User: The target is a bacterial thioredoxin-like [2Fe-2S] ferredoxin, possibly a single domain of the protein. The site spans a strand, nearby helices and the loops around them, and the binder is a nanobody.

Target sequence: MVTIAICVGSSCHLKGAYDIIHQCEETISKLGLRDQVELKGTFCLGKCSQEGVTIVIDDEIETGVTPDNFQRIFKEKVMVKVKED

Starting nanobody: QVQLQESGGGLVQAGGSLRLSCAASGTIFSINLMGWYRQAPGKEREFVAAINSDGRTDYADSVKGRFTISRDNAKNTVYLQMNSLKPEDTAVYYCAVNARLRDRPSSGFYWGQGTQVTVSS

Predicted starting complex, target first:
Amino acid sequence: MVTIAICVGSSCHLKGAYDIIHQCEETISKLGLRDQVELKGTFCLGKCSQEGVTIVIDDEIETGVTPDNFQRIFKEKVMVKVKED
Amino acid sequence: QVQLQESGGGLVQAGGSLRLSCAASGTIFSINLMGWYRQAPGKEREFVAAINSDGRTDYADSVKGRFTISRDNAKNTVYLQMNSLKPEDTAVYYCAVNARLRDRPSSGFYWGQGTQVTVSS
Repeated sequence: MVTIAICVGSSCHLKGAYDIIHQCEETISKLGLRDQVELKGTFCLGKCSQEGVTIVIDDEIETGVTPDNFQRIFKEKVMVKVKED
Repeated sequence: QVQLQESGGGLVQAGGSLRLSCAASGTIFSINLMGWYRQAPGKEREFVAAINSDGRTDYADSVKGRFTISRDNAKNTVYLQMNSLKPEDTAVYYCAVNARLRDRPSSGFYWGQGTQVTVSS
């Protein structure tokens, strides 16, 4: 099980967290990953940048996540871990 | 399954108060996070407030000091106390939960149908 924690604090919502949550759920559904990937909301990761949302993929922190780059990050960071199983 | 039932919306005069409630029911194992979003006509949905299982909260700057989020874990219910309401608070308010269900191995986000809040001047 790969865990994606998305920062849902107010500053991250101004940077697009709602859209990223939506994209993430849509991607999990389309790829049939509901038994392999879970999505959690979290507060205060201490790594908020001026641009983009902070997420954590298992124990790896990803900063600067936007609706424009989320699919690349999912492919490079999440799908690699799913395929290791 | 999860059902989110929102209540407490309506029409209120500027400066007035409303209390929104959202009860989550169904095959819920645990609720990690509960929150409120709102959407005015022709605008994007925006974050209002969230509260996690430990009672930690966050608020949009536009509502800080006027709105208070709270939760009752025994009832799986989140509340939004809205004071000093302004016409700009007029929107459909949506409940959201991040929860794990008993019949699934993973957590997900679930969304309510929305309740209308209208603040007249």

How do the two fit together?

Expert: All structures and outcomes here are computed rather than measured, with each swap judged by how a prediction rates the interface. Numbering is sequential along each chain and follows no antibody scheme.

The binder's third binding loop, CDR3, lies along the target strand from Glu38 to Thr42. Binder Asn98 and Ser107 hydrogen bond to that strand's backbone, while binder Phe109 packs against the strand and target Ile21. CDR1 and CDR2 gather around target Phe43, and the nanobody framework covers target Ser10, His13 and Tyr18. This starting nanobody is our working design.

User: What happens with binder Asn52 to Pro and Arg56 to Ala, both in CDR2?

Expert: The pair is predicted to be neutral, so the working design stays. Pro52 rests against target Phe43 as Asn52 does, but the short Ala56 gives up most of arginine's contact with that ring. Binder Ser107 also trades its backbone hydrogen bond with target Leu39 for a bond to Glu38. The long side chain at 56 seems dispensable, at least alongside Pro52.

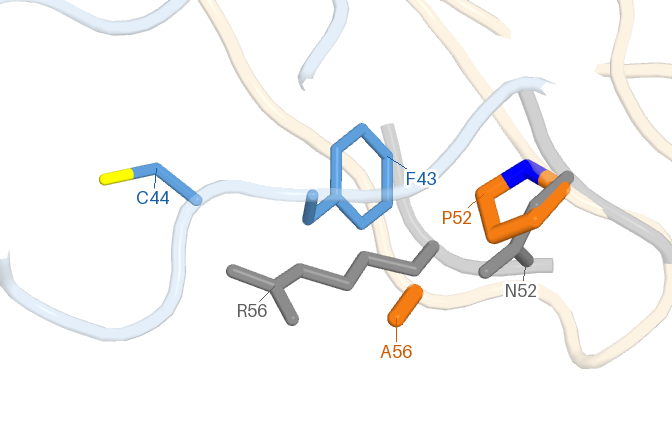
Binder Asn52 to Pro and Arg56 to Ala near target Phe43 and Cys44, with old side chains gray, new ones orange and target residues blue. Dashes in these pictures mark polar contacts in a single prediction; the text follows the consensus of the predictions, so the two can differ.

User: What about Asn98 to Arg with Pro105 to Leu in the binder's CDR3?

Expert: Predicted affinity falls sharply. In the working design, Asn98 hydrogen bonds to the backbone of target Leu39 and Gly41 and leans on Lys40, while Pro105 sits against target Met1 and Asp35. The variant cannot be placed reliably on the target, so its contacts are unknown, and either swap could be responsible.

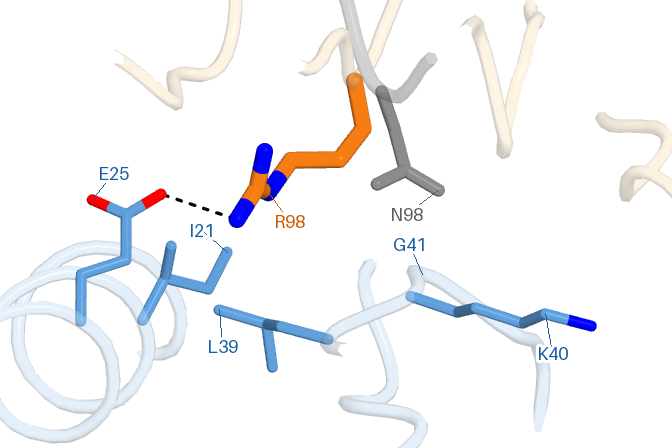
Binder Asn98 to Arg beside target Leu39, Lys40 and Gly41.

User: And binder Ile51 to Leu with Asn98 to Asp?

Expert: This variant is strongly disfavored by the calculation, and no dependable complex emerges. Ile51 in CDR2 only grazes target Phe43, which makes position 98 the likelier cause. Aspartate is about the size of asparagine, but it is negatively charged and lacks the amide group that can donate hydrogen bonds to backbone carbonyls.

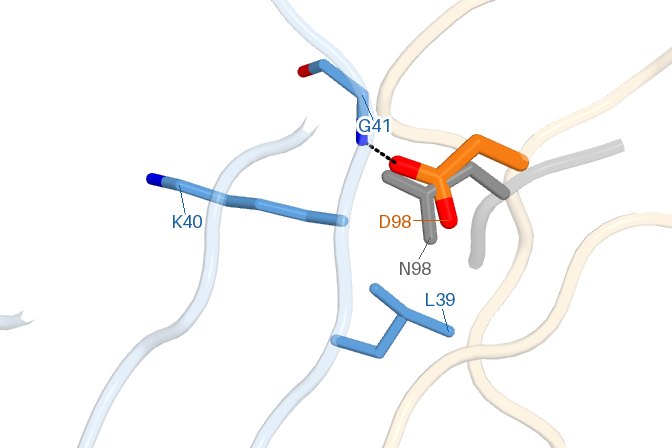
Binder Asn98 to Asp with target Leu39, Lys40 and Gly41.

User: How does the binder fare with Leu33 to Phe in CDR1 and Pro105 to Asp?

Expert: It is predicted to bind worse. Phe33 keeps leucine's partners, target Val8 and Phe43. Asp105 loses proline's packing on target Met1 and Asp35 and puts a negative charge near the latter. Repulsion is a plausible cause, though the swaps are not separated. New hydrogen bonds from binder Ser106 to target Arg34 and binder Ser107 to target Glu38 do not make up the loss.

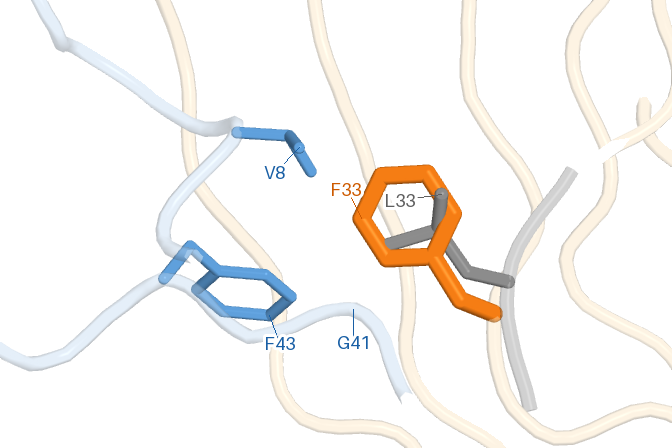
Binder Leu33 to Phe among target Val8, Gly41 and Phe43.

User: Suppose binder Leu33 to Phe comes with Asn98 to Asp instead.

Expert: That combination is predicted to be highly deleterious, leaving the binder's position unresolved. Phe33 still allows a defined complex when paired with Asp105, so suspicion falls on the loss of the Asn98 amide and its bonds to the target strand.

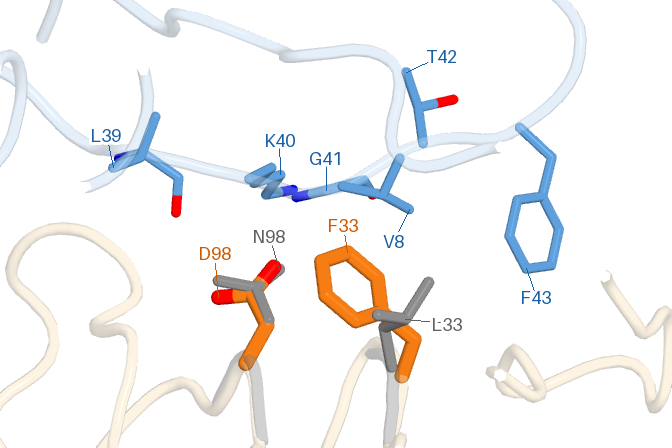
Binder Leu33 to Phe and Asn98 to Asp, laid onto the working design's pose, near target Val8 and Leu39 through Phe43.

User: What do binder Arg56 to Phe and Asn98 to Gly do?

Expert: They lower predicted affinity steeply. Phe56 could in principle stack on target Phe43, where Arg56 packs, but there is no trustworthy structure to show it. Gly98 has no side chain to reach the target backbone and may also loosen CDR3.

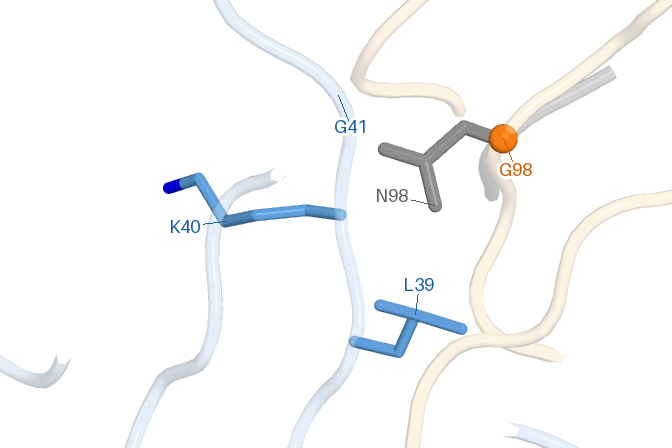
Binder Asn98 to Gly opposite target Leu39, Lys40 and Gly41.

User: What if the binder takes Ala50 to Tyr, Arg56 to Phe, Asn98 to Leu and Gly108 to Val together?

Expert: The calculation heavily disfavors them and settles on no clear arrangement. Ala50 and Arg56 both touch target Phe43, where two added rings might crowd each other. Val108 adds bulk where glycine just brushes target Leu39. Leu98 roughly matches asparagine's size but cannot make side-chain hydrogen bonds. Any of these could contribute.

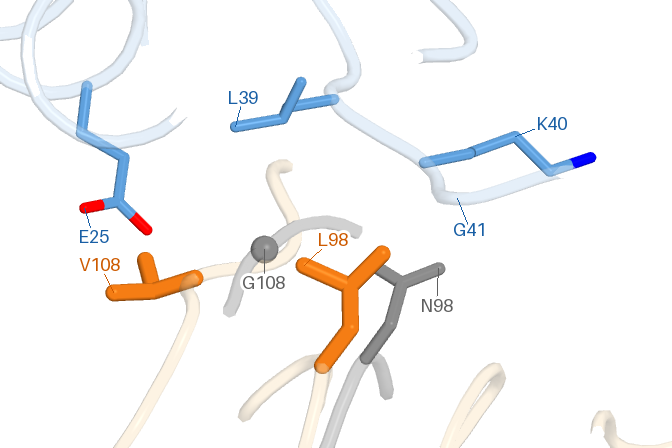
Binder Asn98 to Leu and Gly108 to Val near target Glu25 and Leu39 through Gly41.

User: What about binder Phe109 to Leu alone?

Expert: The variant is predicted to bind far worse. Phe109 in CDR3 packs against target Ile21, Leu39, Lys40 and Gly41, and its backbone hydrogen bonds to target Glu25. With leucine, the binder finds no convincing placement. Hydrophobic character alone seems insufficient, and this spot between helix and strand probably needs the broad, flat ring.

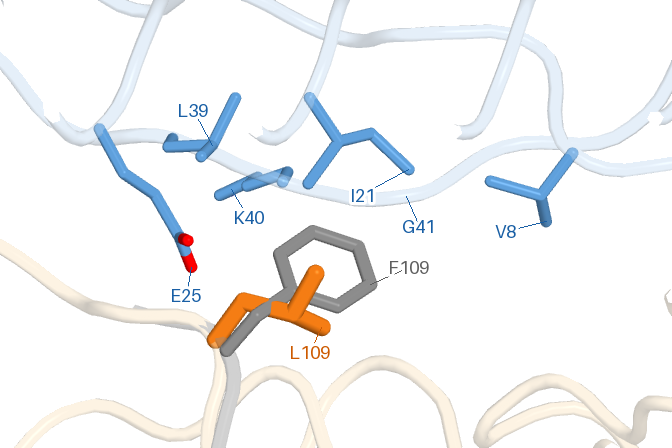
Binder Phe109 to Leu among target Ile21, Glu25 and Leu39 through Gly41.

User: And binder Asn98 to Lys by itself?

Expert: This single swap is predicted to be severely deleterious, with no reliable complex. Lysine can donate hydrogen bonds, but it is long and would bring a positive charge near target Lys40. Together with the variants carrying Arg, Asp, Gly and Leu here, this suggests that the strand needs a short, neutral amide at binder position 98.

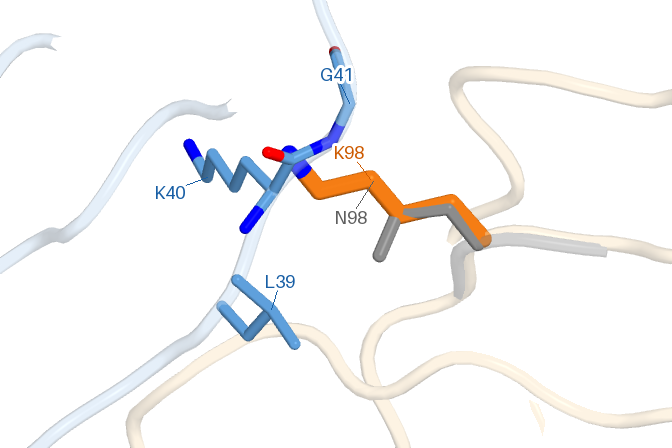
Binder Asn98 to Lys, laid onto the working design's pose, beside target Leu39, Lys40 and Gly41.

User: How about binder Thr57 to Met with Phe109 to Leu?

Expert: Predicted affinity drops a long way, and the docking is again uncertain. Thr57 in CDR2 has only a glancing contact with target Phe43. Leu109 produces a large predicted loss by itself, and methionine at 57 does not rescue it.

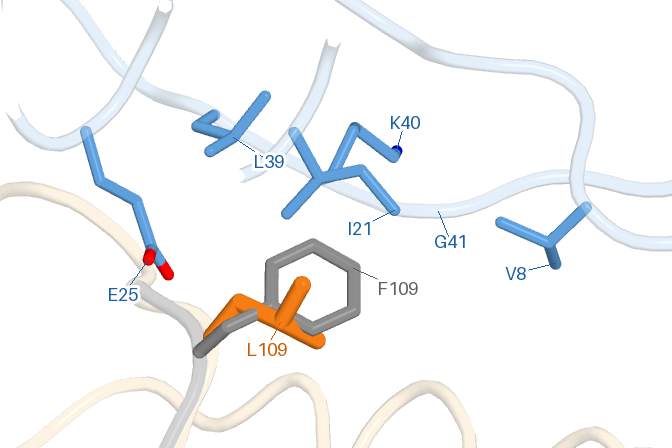
Binder Phe109 to Leu with target Val8, Ile21, Glu25 and Leu39.

User: What does Ser106 to Gly do in the binder's CDR3?

Expert: It is predicted to bind better, and Gly106 joins the working design. Serine packs against target Met1 and Glu38 and hydrogen bonds to the backbone of target Arg34, whereas glycine only skims Met1 and Glu38. The contacts do not explain the gain. Glycine's backbone freedom may let the loop settle more comfortably along the strand.

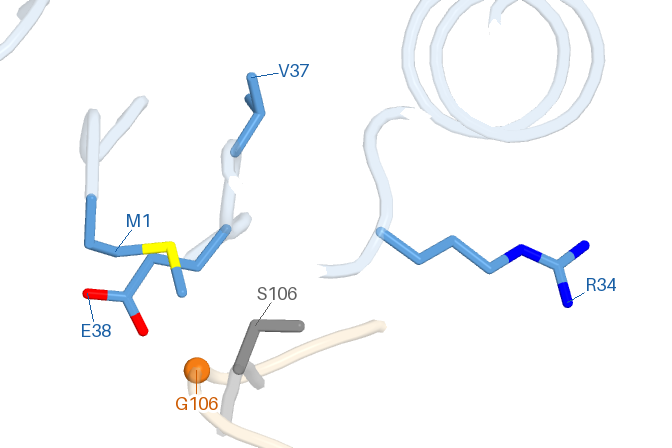
Binder Ser106 to Gly near target Met1, Arg34, Val37 and Glu38.

User: From there, what about binder Gly106 to Arg?

Expert: The swap is disfavored by the calculation, so glycine stays. Arg106 packs against target Arg34 and bonds to its backbone, and binder Ser107 gains packing and a hydrogen bond with target Glu38. However, the two arginines bring positive charges together. That repulsion, or the loss of glycine's flexibility, may outweigh the added contacts.

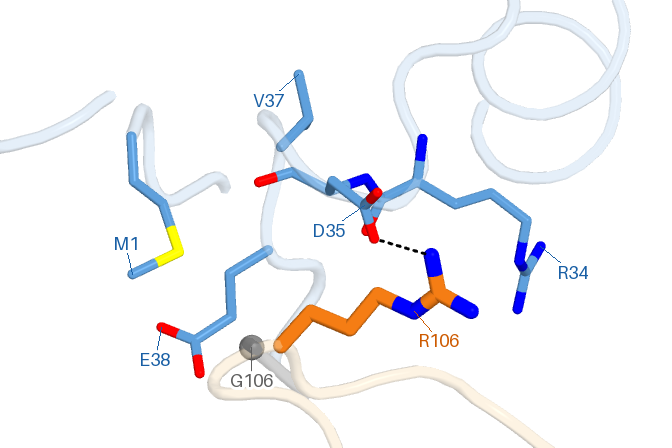
Binder Gly106 to Arg beside target Arg34, Asp35 and Glu38.

User: What follows from binder Leu33 to Ile, Ala50 to Lys, Thr57 to Ser and Pro105 to Val?

Expert: Predicted binding is much worse, and the complex is too uncertain to read. In the working design, Leu33 and Ala50 pack on target Phe43, Thr57 lies at its fringe, and Pro105 meets target Met1 and Asp35. A long, charged lysine may fit poorly in alanine's place, but the branched residues at 33 and 105 could also reshape their loops.

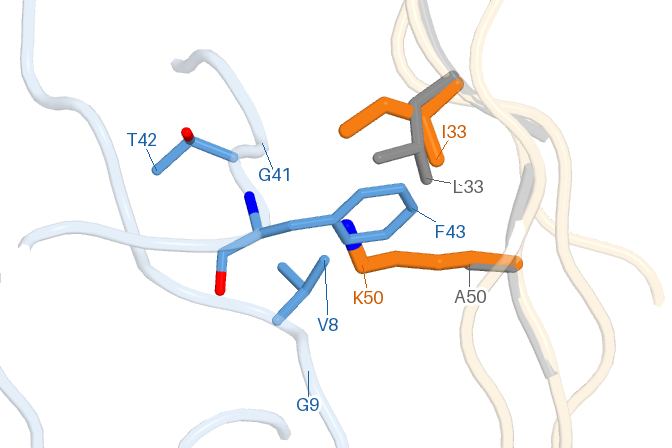
Binder Leu33 to Ile and Ala50 to Lys, laid onto the working design's pose, near target Val8, Gly9 and Phe43.

User: And binder Tyr59 to Gly in CDR2 with Gly108 to Lys in CDR3?

Expert: Predicted affinity rises, and both swaps enter the working design. Position 59 loses its backbone hydrogen bond to target Ser10. Lys108 now packs against target Arg34 despite their like charges, and binder Ser107 gains a hydrogen bond to target Glu38 and packing on Lys40. A closer CDR3 fit may be the reason, although neither swap is tested alone.

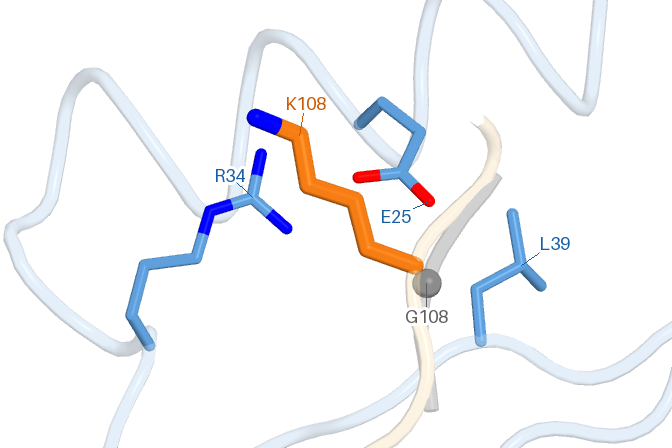
Binder Gly108 to Lys with target Glu25, Arg34 and Leu39.

User: What about binder Phe29 to Tyr, Asn52 to Met, Gly59 to Phe and Ser107 to Asn?

Expert: The set is predicted to be beneficial, and all four are carried forward. Met52 keeps the contact with target Phe43 and extends to Thr42, as suits a longer, nonpolar side chain. Asn107 preserves serine's contacts with target Glu38, Leu39 and Lys40. Position 29 in CDR1 makes no lasting target contact either way, and 59 still only brushes target Ser10.

The framework shifts too. Binder Arg45 and Phe47 gain backbone hydrogen bonds to target His13, and Phe47 reaches target Gly9. Meanwhile binder Tyr37 loses a bond to His13, and binder Leu33 leaves target Val8. No single swap can take the credit.

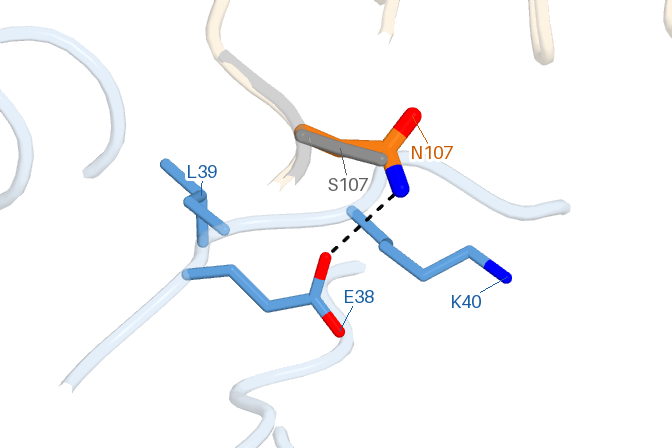
Binder Ser107 to Asn along target Glu38, Leu39 and Lys40.

User: How do binder Asn32 to Glu, Leu33 to Met, Met52 to Lys and Phe109 to Glu turn out?

Expert: They are strongly disfavored by the calculation, which yields no credible placement. In the working design, Asn32 bonds to the backbone of target Gly41, Leu33 packs on that glycine, and Met52 covers target Thr42 and Phe43. Glu109 is a natural suspect, since it replaces a well-packed ring with a negative charge near target Glu25, but the other swaps may add to the loss.

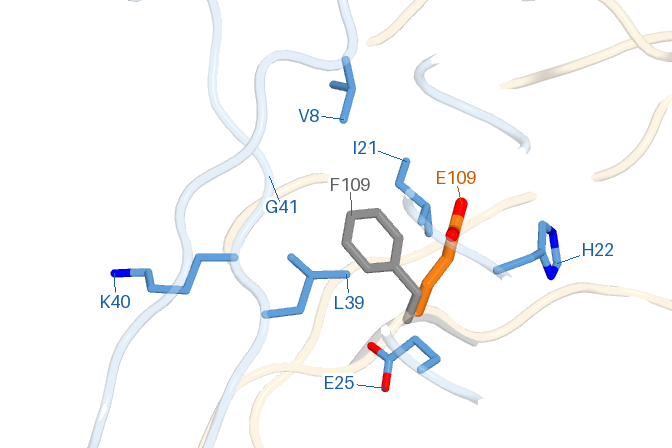
Binder Phe109 to Glu, laid onto the working design's pose, among target Ile21, His22, Glu25 and Leu39.

User: What about binder Asn32 to Asp, Ala50 to Thr, Ile51 to Leu and Asn107 to His?

Expert: This variant is predicted to bind much worse. Asp32 trades the hydrogen bond to target Gly41 for a salt bridge with Lys40. Thr50 still packs on target Phe43, Leu51 has no steady partner, and His107 retains the strand contacts. The framework contacts just gained with target His13 and Gly9 vanish, the earlier ones of binder Tyr37 and Leu33 return, and binder Glu44 approaches the like-charged target Asp19. The salt bridge apparently cannot offset the combined changes.

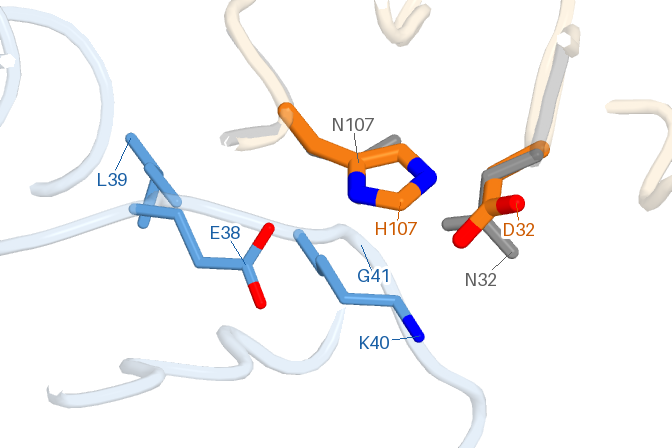
Binder Asn107 to His and Asn32 to Asp beside target Glu38 through Gly41.

User: And binder Asn32 to Asp, Met52 to Lys, Phe59 to Tyr and Lys108 to Ser?

Expert: There is a large fall in predicted affinity. Asp32 hardly reaches target Gly41, and binder Asn107 loses a hydrogen bond to target Glu38. Lys52 keeps target Phe43 and bonds to the Gly41 backbone but no longer covers Thr42. The Tyr59 backbone bonds to target Ser10, and Ser108 replaces packing on target Arg34 with a hydrogen bond. These new bonds do not compensate. Asp32 is shared with the previous variant, which implicates it without isolating it.

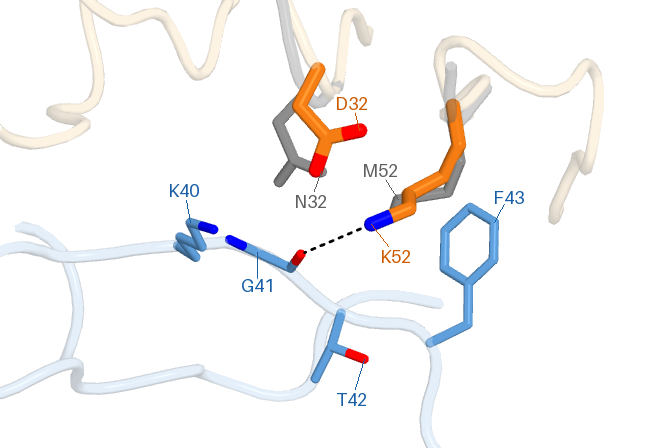
Binder Met52 to Lys and Asn32 to Asp near target Lys40 through Phe43.

User: What does binder Phe109 to Arg do alone?

Expert: It is predicted to be very deleterious, and no well-defined complex remains. Arginine might seem a partner for target Glu25, but Phe109 bonds to that residue through its backbone, while the ring lies by target Ile21 and Leu39. As with leucine and glutamate, the likely problem is lost aromatic packing.

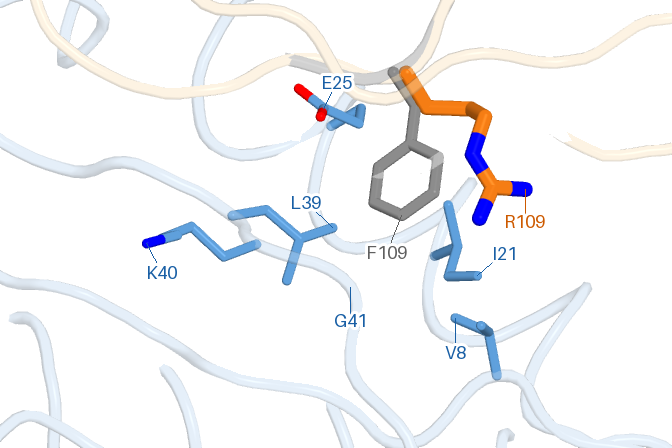
Binder Phe109 to Arg, laid onto the working design's pose, among target Ile21, Glu25 and Leu39.

User: Which design comes out best overall?

Expert: It is the working design carrying Phe29 to Tyr, Asn52 to Met, Tyr59 to Phe, Ser106 to Gly, Ser107 to Asn and Gly108 to Lys. It is predicted to bind far better than the start, and its interface is modelled with confidence.

Final nanobody: QVQLQESGGGLVQAGGSLRLSCAASGTIYSINLMGWYRQAPGKEREFVAAIMSDGRTDFADSVKGRFTISRDNAKNTVYLQMNSLKPEDTAVYYCAVNARLRDRPGNKFYWGQGTQVTVSS

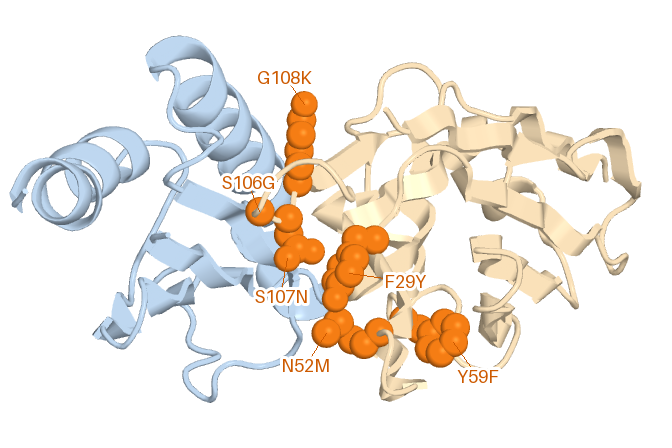
The whole final complex, with the target pale blue, the binder pale orange and side chains that differ from the start as orange spheres.

User: So what does this target want from a binder?

Expert: The predictions favor neutral amides that hydrogen bond to the target strand's backbone at Leu39 and Gly41, most clearly binder Asn98 and probably Asn32. They also favor phenylalanine at binder 109, between that strand and target Ile21. Around target Phe43, the preferred design has a small Ala50 and a nonpolar Met52. Its framework residues Tyr37, Arg45, Phe47 and Trp111 cover target His13 and Tyr18, though no swap tests them.

The binder's CDR3 has room for adjustment from 106 to 108. Glycine is favored at 106, while Asn107 and Lys108 are supported only as parts of combinations. The predictions argue against replacing binder Asn98 or Phe109, against arginine at 106 and, less certainly, against acidic residues at 32 or 105 and larger ones at 50. They favor preserving the strand's hydrogen bonds and the aromatic packing over simply adding contacts.